# Substitutions in a minibinder against a YkgJ family protein

The site on this bacterial YkgJ family cysteine cluster protein posed a mixed chemical problem. Aromatic and aliphatic side chains lay between acidic and basic groups, so a binder had to cover a greasy surface while accommodating charges of both signs. All structures here were computed, and every verdict on binding came from a predicted score, not a measurement.

Target sequence: MKCNPDDQYHSRYFFDAGIHFECLRCGACCTGDPGIIRISQQEIRLLADFLKMPVPDLTRIHLRPLSEGFSIAENADGSCRFYDQRCRIYPVRPLQCRTYPFWFSQMRSKWQWEKTLSQCPGIGNGILYSRERILDMLSQSMDHFESMEDQPPTDRK

Starting minibinder, 63 residues: MIRSFKSRREFLEAMLRFLNQRPPEERERIDDFFDENPGINPEEVFAEYLKEYLGIEPEELFR

A model of the two together, with the target as the first chain:
Amino acid sequence: MKCNPDDQYHSRYFFDAGIHFECLRCGACCTGDPGIIRISQQEIRLLADFLKMPVPDLTRIHLRPLSEGFSIAENADGSCRFYDQRCRIYPVRPLQCRTYPFWFSQMRSKWQWEKTLSQCPGIGNGILYSRERILDMLSQSMDHFESMEDQPPTDRK
Amino acid sequence: MIRSFKSRREFLEAMLRFLNQRPPEERERIDDFFDENPGINPEEVFAEYLKEYLGIEPEELFR
């Protein structure tokens, strides 16, 4: 039986009851068409520490400069540089990867979400992400895209 | 052009409500538009969709 106090207002989102999700590490989102996996300066430092390499070397070898900030480089087939049968940086993966599948591009409509369901076997498993948690993760994902200028200065002064 | 909204969360919710209410025959056109405009800022892409294909300003979602 539903105990939603908002029953007087019909559900406004297809995810109002929440979505079960657990990353099964299947690699589907890591090996698709070439894309941009944005990484902040703080995330670069965490990744450099995890890989035990200096930031300048990490930047040169594994990142690609953008007009603002950096992205993780791709392999020749368009897959993520750090995916080889598994994500080798999973514990320190960028916020973009940590918020998937709760991205605006995936959740902007129910039919777009149905496409995501067919691509991500982790949806329907694991813990329940409430409506409010999903909206928070969407907001975090959008801030990551839009606030690259908010990163600590890169010392280019 | 980004419009000033009370909060980013409020704008996100307006975008989601609007797009989820689109009739099914618009699905392919909406997908094509977002695919052809993979901007860094989803809010700007959405605002351009509203203006270009529907002739409305984003502020109208908050009326």
């Amino acid at each position: 039986m539903k105990c939603n106090p908002d029953d007087q207002y019909h559900s406004r989102y297809f995810f109002d009851a929440g979505i079960h999700f657990e990353c099964l590490r299947c690699g589907a989102c890591c090996t698709g068409d070439p894309g941009i996996i944005r990484i902040s300066q703080q995330e670069i430092r965490l990744l450099a520490d995890f890989l035990k390499m200096p930031v300048p070397d990490l930047t040169r070898i594994h990142l690609r400069p953008l007009s603002e900030g950096f992205s993780i480089a791709e392999n020749a087939d368009g897959s993520c540089r750090f995916y080889d049968q598994r994500c080798r940086i999973y514990p320190v993966r960028p916020l973009q990867c940590r918020t998937y599948p709760f991205w605006f591009s995936q959740m902007r409509s129910k039919w777009q979400w149905e496409k995501t369901l067919s691509q991500c076997p982790g949806i329907g498993n694991g813990i329940l992400y409430s409506r409010e948690r999903i909206l928070d993760m969407l907001s975090q994902s959008m801030d990551h895209f839009e606030s690259m200028e908010d990163q600590p200065p890169t010392d280019r002064k | 052009m980004i419009r000033s909204f009370k909060s980013r969360r409020e704008f996100l919710e307006a975008m989601l409500r609007f797009l989820n209410q689109r009739p099914p025959e618009e699905r392919e056109r909406i997908d094509d538009f977002f695919d052809e405009n993979p901007g860094i800022n989803p809010e700007e892409v959405f605002a351009e969709y509203l203006k270009e294909y529907l002739g409305i300003e984003p502020e109208e979602l908050f009326r």

The binder's first helix laid Leu12, Met15, Leu16 and Leu19 across a surface formed by target Tyr13, Phe104, Leu138 and Met142, while its Arg8 and Arg9 met target carboxylates. Its second helix faced target Arg108, and the start of its third touched target Phe104 and Met142. Each mutant was compared with the template, meaning the best design up to that point. All substitutions were in the binder.

## p.Asp31Tyr

Predicted affinity fell with p.Asp31Tyr. Asp31, in helix 2, had formed salt bridges with target Arg108 and Lys115, and the mutant could not be placed reliably. Replacing a carboxylate with a bulky neutral ring probably removed useful charge pairing.

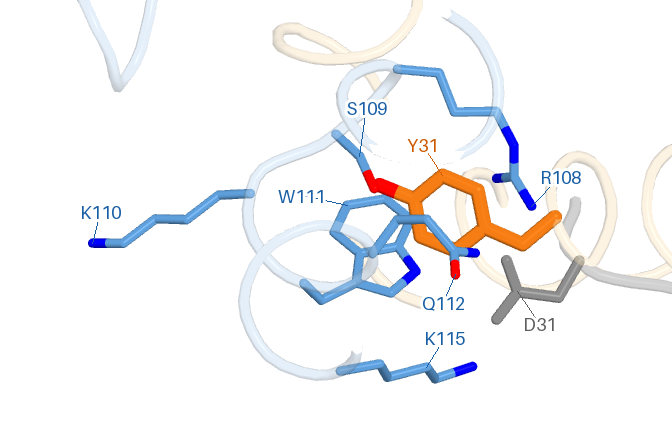
The p.Asp31Tyr mutant laid onto the earlier pose near target Arg108 and Lys115, with the old side chain gray, the new one orange and target residues blue. Here and below, any dashes link polar atoms that lie close in one sampled model; the discussion ignores those that don't recur across predictions.

## p.Arg9Asp/p.Ile40Val/p.Glu43Asp

This mutant came out behind the template, with no dependable pose. Arg9 had paired with target Glu132 and Asp136, loop residue Ile40 had touched target Arg38, and Glu43 had rested on target Met142. Putting an acid opposite two acids was the likeliest problem, though it was not tested alone.

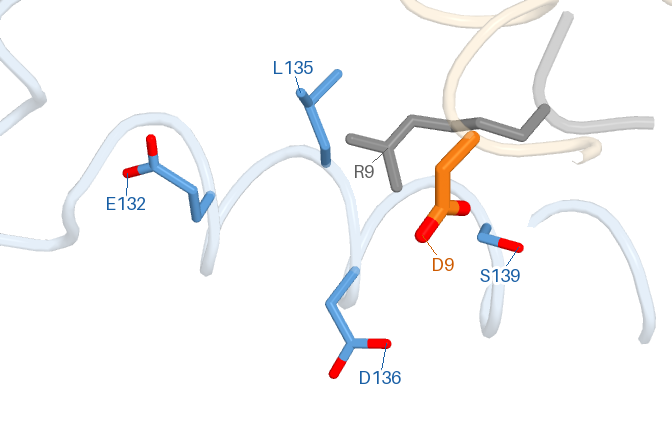
The p.Arg9Asp substitution beside target Glu132, Leu135 and Asp136.

## p.Leu19Gln/p.Arg27Leu/p.Glu43Pro

Together these substitutions left predicted affinity about level, and they were not kept. Gln19 lay against target Arg108, where leucine had covered target Phe104. Leu27 reached target Ser109 and Trp111, and Pro43 met target Phe104 and Met142 while removing an acid near target Glu146. Gains and losses may have cancelled.

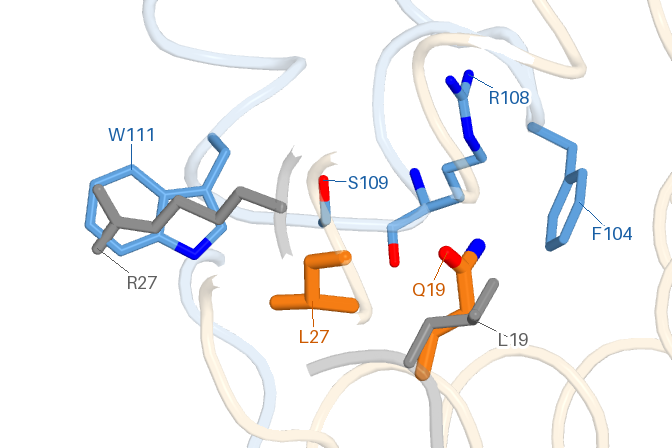
Substitutions p.Leu19Gln/p.Arg27Leu with target Phe104, Arg108, Ser109 and Trp111.

## p.Arg8Lys/p.Glu13Gly/p.Arg27Phe

By the score, this mutant tied with the template, which stayed. Lys8 lost arginine's salt bridges to target Asp143 and Glu146. Gly13 gave up packing on target Leu135 but made a backbone hydrogen bond to target Tyr13. Phe27 settled against target Ser109 and Trp111, possibly offsetting the losses in helix 1.

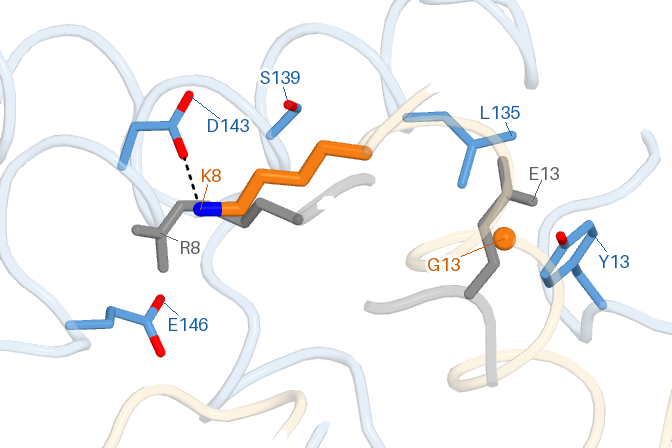
Substitutions p.Arg8Lys/p.Glu13Gly near target Tyr13, Leu135, Asp143 and Glu146.

## p.Arg17Ala/p.Asn20His/p.Glu43Tyr

The modelled interaction got far stronger, and this mutant became the template. In helix 1, Asn20 had offered a hydrogen bond to the backbone of target Arg108. His20 instead bonded to the backbone of target Met107 and nestled against target Tyr13, Phe14 and Phe15, a setting suited to a ring that can both pack and hydrogen-bond.

Ala17 largely withdrew from target Tyr13. In helix 3, Tyr43 kept the contact with target Met142 without holding a negative charge near target Glu146. Better aromatic packing and reduced repulsion were both plausible causes, but their shares could not be separated.

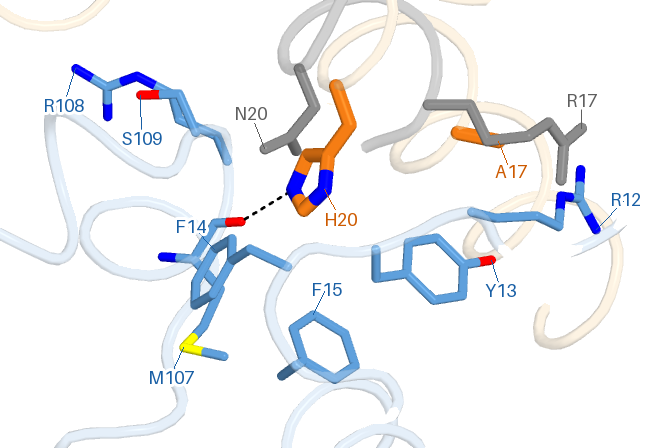
Substitutions p.Asn20His/p.Arg17Ala beside target Tyr13, Phe14, Phe15 and Met107.

## p.Leu12Trp/p.His20Leu/p.Phe34Asp

Predicted affinity fell steeply for this combination. Trp12 reached target Phe104 and Leu135, beyond leucine's footprint, and the pose shifted. Leu20 lost the hydrogen bond to target Met107, while Asp34 gained a salt bridge to target Arg108 but abandoned target Phe104. Extra bulk at position 12 or the missing ring at 34 may have unsettled the nonpolar centre of the interface.

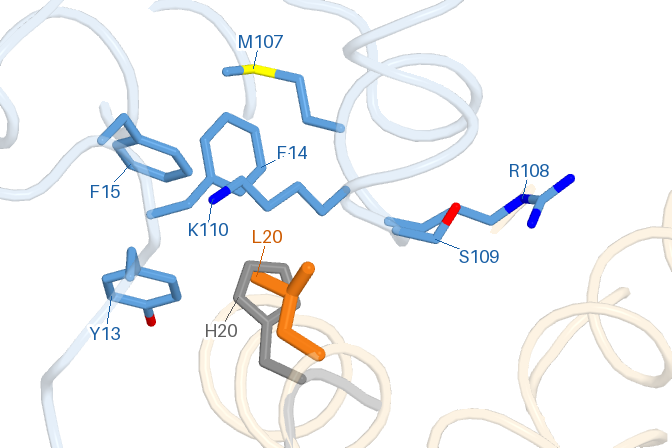
The p.His20Leu substitution among target Tyr13, Phe14, Met107 and Arg108.

## p.Ile2Tyr

The p.Ile2Tyr mutant was inferior by the score. Neither side chain at this N-terminal loop position held a lasting contact with the target. The pose moved, but the contacts did not explain the result.

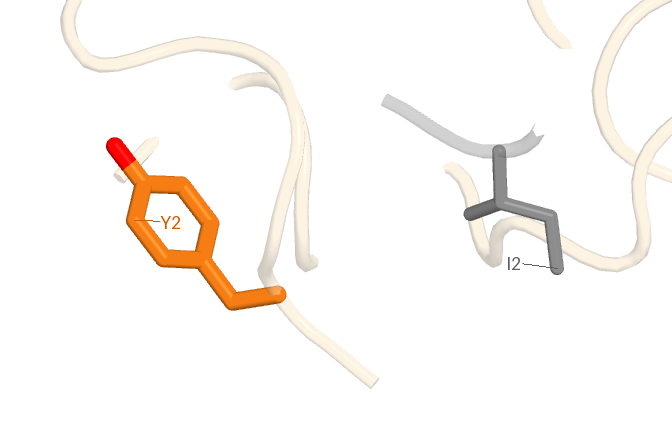
The p.Ile2Tyr site, with the old binder laid onto the new pose and no target residue close enough to draw.

## p.Arg9Tyr/p.Leu12Tyr/p.Met15Ser

This helix 1 mutant came out far behind, and its placement was uncertain. It removed the charge that had paired with target Glu132 and Asp136, enlarged the leucine that had fitted against target Leu138, Ser139 and Met142, and shortened the methionine on target Phe104. Any of these could have contributed.

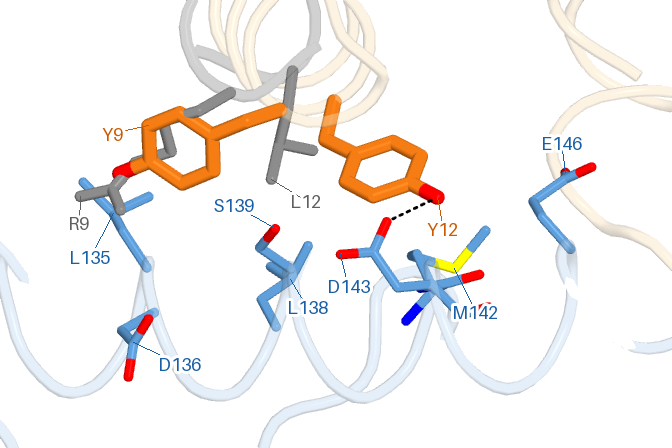
Substitutions p.Leu12Tyr/p.Arg9Tyr with target Leu135, Asp136, Leu138 and Met142.

## p.Arg9Ile/p.Glu13Trp/p.Asp35Gln

A much weaker modelled interaction followed these substitutions, and no trustworthy pose emerged. In the template, Arg9 had bridged to target Glu132 and Asp136, Glu13 had contacted target Tyr13 and Leu135, and Asp35 had paired with target Arg108. Losing Arg9 was again a suspect, as was the bulk of Trp13.

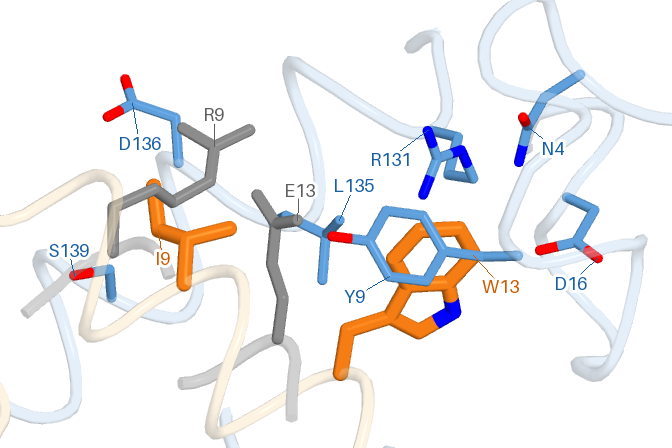
Substitutions p.Glu13Trp/p.Arg9Ile near target Arg131, Leu135 and Asp136.

## p.Asn41Ser

Predicted affinity hardly moved with p.Asn41Ser, so the template was retained. The loop asparagine had only grazed target Glu146 and Glu149, whereas serine hydrogen-bonded to that Glu146. Such a bond may do little more than replace bonds to water.

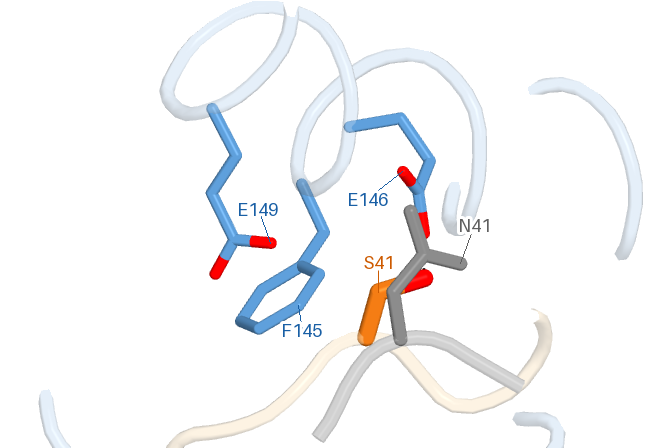
The p.Asn41Ser substitution beside target Phe145, Glu146 and Glu149.

## p.Phe18Trp/p.Ile40Arg/p.Glu52Arg

This mutant came out ahead in the prediction and became the template. None of the three positions, in helix 1, a loop and helix 3 respectively, touched the target steadily before or after. Elsewhere, the backbone of binder Gly39 gained a hydrogen bond to target Arg38, and binder Arg8 packed against target Glu146 while losing its bridge to target Asp143. An indirect effect of charge or internal packing was possible, but the contacts gave no clear explanation.

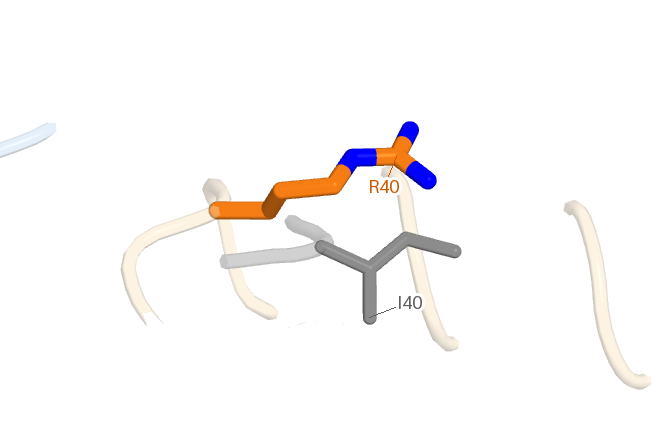
The p.Ile40Arg substitution, with no target residue near enough to be drawn.

## p.His20Leu

On its own, p.His20Leu scored about even with the template and was not adopted. Leucine kept target Tyr13 and Phe14 covered and touched target Ser109, but lost contact with target Phe15 and Arg108 and the bond to target Met107. That hydrogen bond therefore seemed dispensable, and the steep fall of the earlier mutant containing Leu20 more likely involved Trp12 or Asp34.

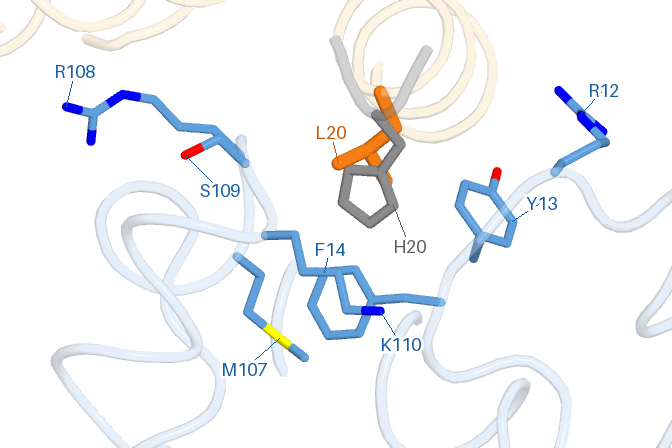
The p.His20Leu substitution with target Tyr13, Phe14, Met107 and Ser109.

## p.Gly39Asp

The modelled interaction was essentially unchanged by p.Gly39Asp, and glycine stayed. The loop's backbone hydrogen bond to target Arg38 gave way to glancing contacts with target Ile36, Arg38 and Phe145. No salt bridge formed, and the lost bond apparently mattered little.

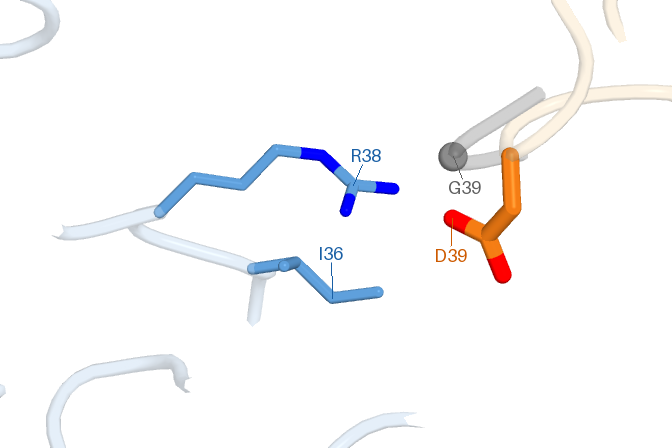
The p.Gly39Asp substitution near target Ile36 and Arg38.

## p.Arg3Glu/p.Phe34Ile/p.Pro42Leu

This combination was far inferior by the score. Position 3 stayed clear of the target. Ile34 still met target Arg108 but no longer reached target Phe104, while Leu42 kept that ring and lost proline's contacts with target Met142 and Phe145. Thinner nonpolar packing was a likely cause, and proline's rigidity may also have shaped the start of helix 3.

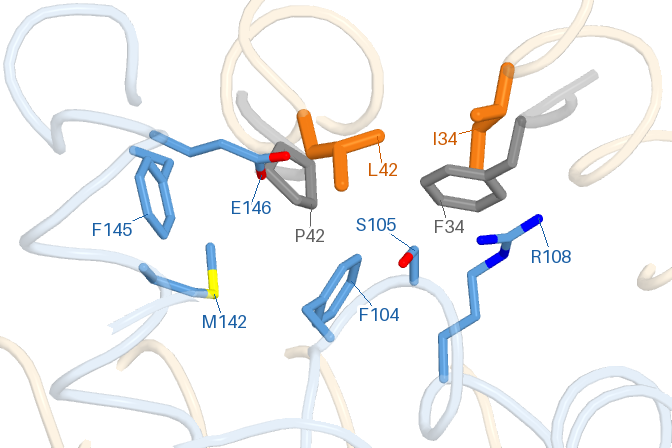
Substitutions p.Pro42Leu/p.Phe34Ile with target Phe104, Arg108, Met142 and Phe145.

## p.Leu16Trp/p.Asp31Asn/p.Asn41Tyr

Predicted affinity dropped sharply with these three. Trp16 added target Met107, Arg108 and Leu138 to leucine's contacts, and Tyr41 found new partners including target Arg38 and Met142. However, the binder shifted, and its His20 left target Tyr13 and Phe14. Asn31 also reduced the salt bridge with target Arg108 to a hydrogen bond. The larger rings may have gained their contacts at the expense of the overall fit.

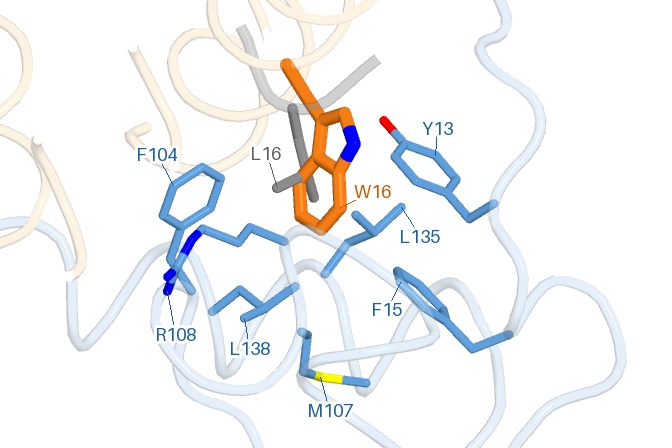
The p.Leu16Trp substitution among target Tyr13, Phe15, Phe104, Met107 and Leu138.

## p.Asp35Ile

The p.Asp35Ile mutant finished level in the prediction and was not carried forward. Isoleucine merely brushed target Arg108 and Gln112, where aspartate had made a salt bridge to the arginine. Binder Asp31, one helical turn away, may have supplied enough countercharge.

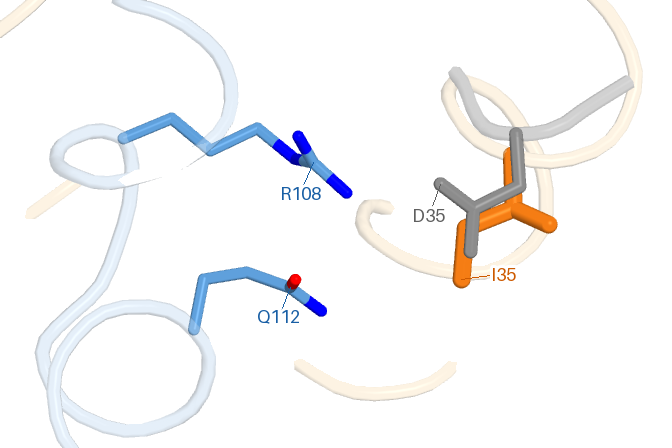
The p.Asp35Ile substitution beside target Arg108 and Gln112.

## p.Arg27Met

Predicted affinity rose with p.Arg27Met, which entered the template. Arginine in helix 2 had scarcely reached target Ser109, whereas methionine packed against it, and binder Asp31 gained a hydrogen bond to the same serine. The bond from binder Gly39 to target Arg38 disappeared. An uncharged side chain plausibly suited this basic stretch of the target. Leucine and phenylalanine had also packed here without a net gain, but their accompanying substitutions could have masked one.

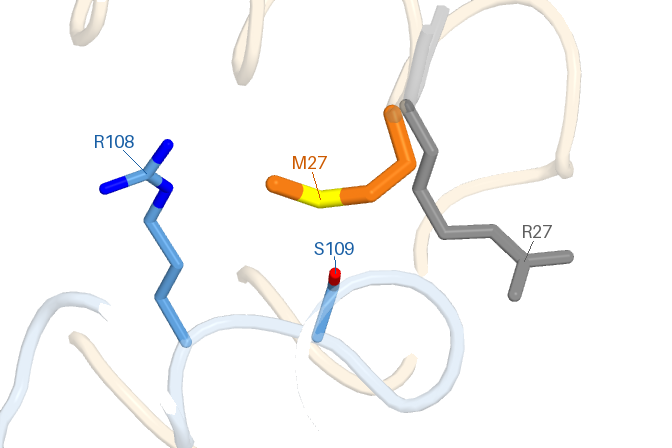
The p.Arg27Met substitution next to target Arg108 and Ser109.

## p.Ala17Leu/p.His20Val/p.Gly39His

The modelled interaction got weaker in this mutant. Leu17 added a contact with target His10, and His39 touched target Ile36 and bonded through its backbone to target Arg38. Val20 retained target Tyr13 and Phe14 but lost target Phe15 and histidine's hydrogen bonds to the target backbone. Since leucine had been tolerated without those bonds, valine's short, branched shape or one of the other substitutions was the likelier cause.

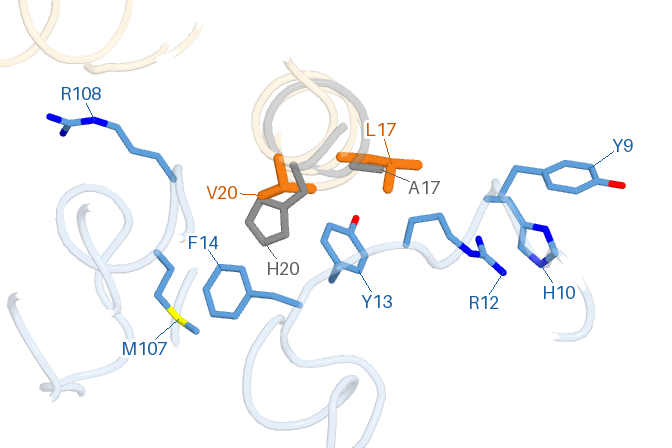
Substitutions p.His20Val/p.Ala17Leu near target His10, Arg12, Tyr13 and Phe14.

## p.Asn41Ser/p.Lys51Arg/p.Arg63Gln

The score barely distinguished this mutant from the template, which was kept. Ser41 again hydrogen-bonded to target Glu146, where asparagine had only skimmed target Glu149. Positions 51, in helix 3, and 63, at the C-terminus, had no persistent target contacts in either form.

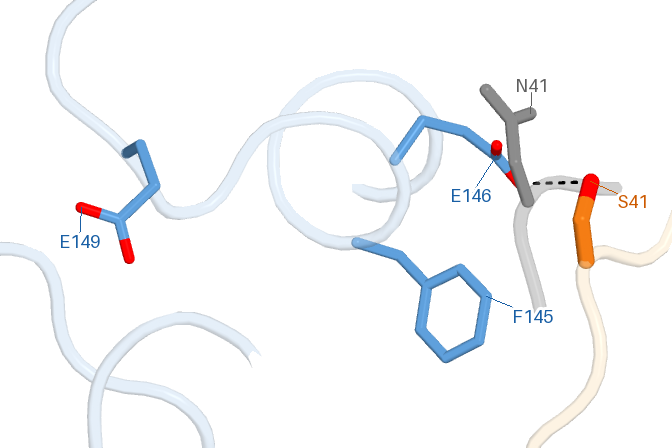
The p.Asn41Ser substitution with target Phe145, Glu146 and Glu149.

## The resulting design and what the target favored

The best design carried p.Arg17Ala/p.Phe18Trp/p.Asn20His/p.Arg27Met/p.Ile40Arg/p.Glu43Tyr/p.Glu52Arg and came out far ahead of the starting binder in the prediction.

Final sequence: MIRSFKSRREFLEAMLAWLHQRPPEEMERIDDFFDENPGRNPYEVFAEYLKRYLGIEPEELFR

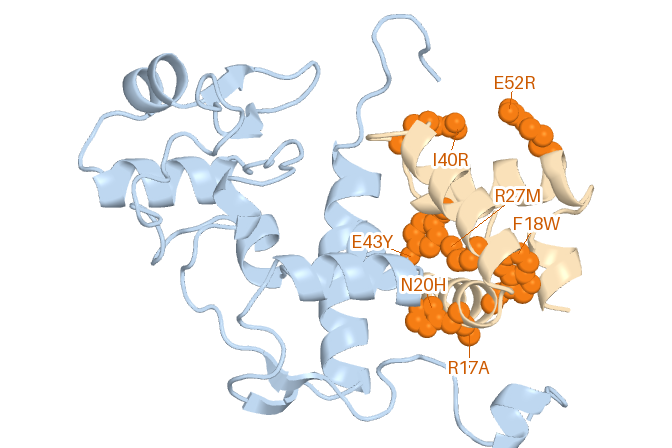
The whole final complex, with the target pale blue, the binder pale orange and side chains that differ from the start as orange spheres.

The predictions favored a closely fitted nonpolar centre. Binder Met15, Leu16, Leu19, Phe34 and Pro42 surrounded target Phe104, while binder Leu12 and Tyr43 covered target Met142. At binder position 20, histidine or leucine served about equally against target Tyr13 and Phe14. Methionine at position 27, facing target Ser109, was the only gain traced to a single substitution.

Around that centre, the predictions favored complementary charges: binder Arg9 opposite target Glu132 and Asp136, and binder Asp31 opposite target Arg108. Every mutant that replaced either came out behind, although Arg9 was never changed alone. The salt bridge from binder Asp35 and the loop hydrogen bonds from positions 39 and 41 appeared optional.

Besides loss of those two main charges, the changes to avoid were large aromatics at binder positions 12 and 16 and replacement of Phe34 or Pro42, judging from mutants with several substitutions. The predictions favored keeping leucines in helix 1 and adding modest packing at the edge of the site over forcing more bulk into its centre.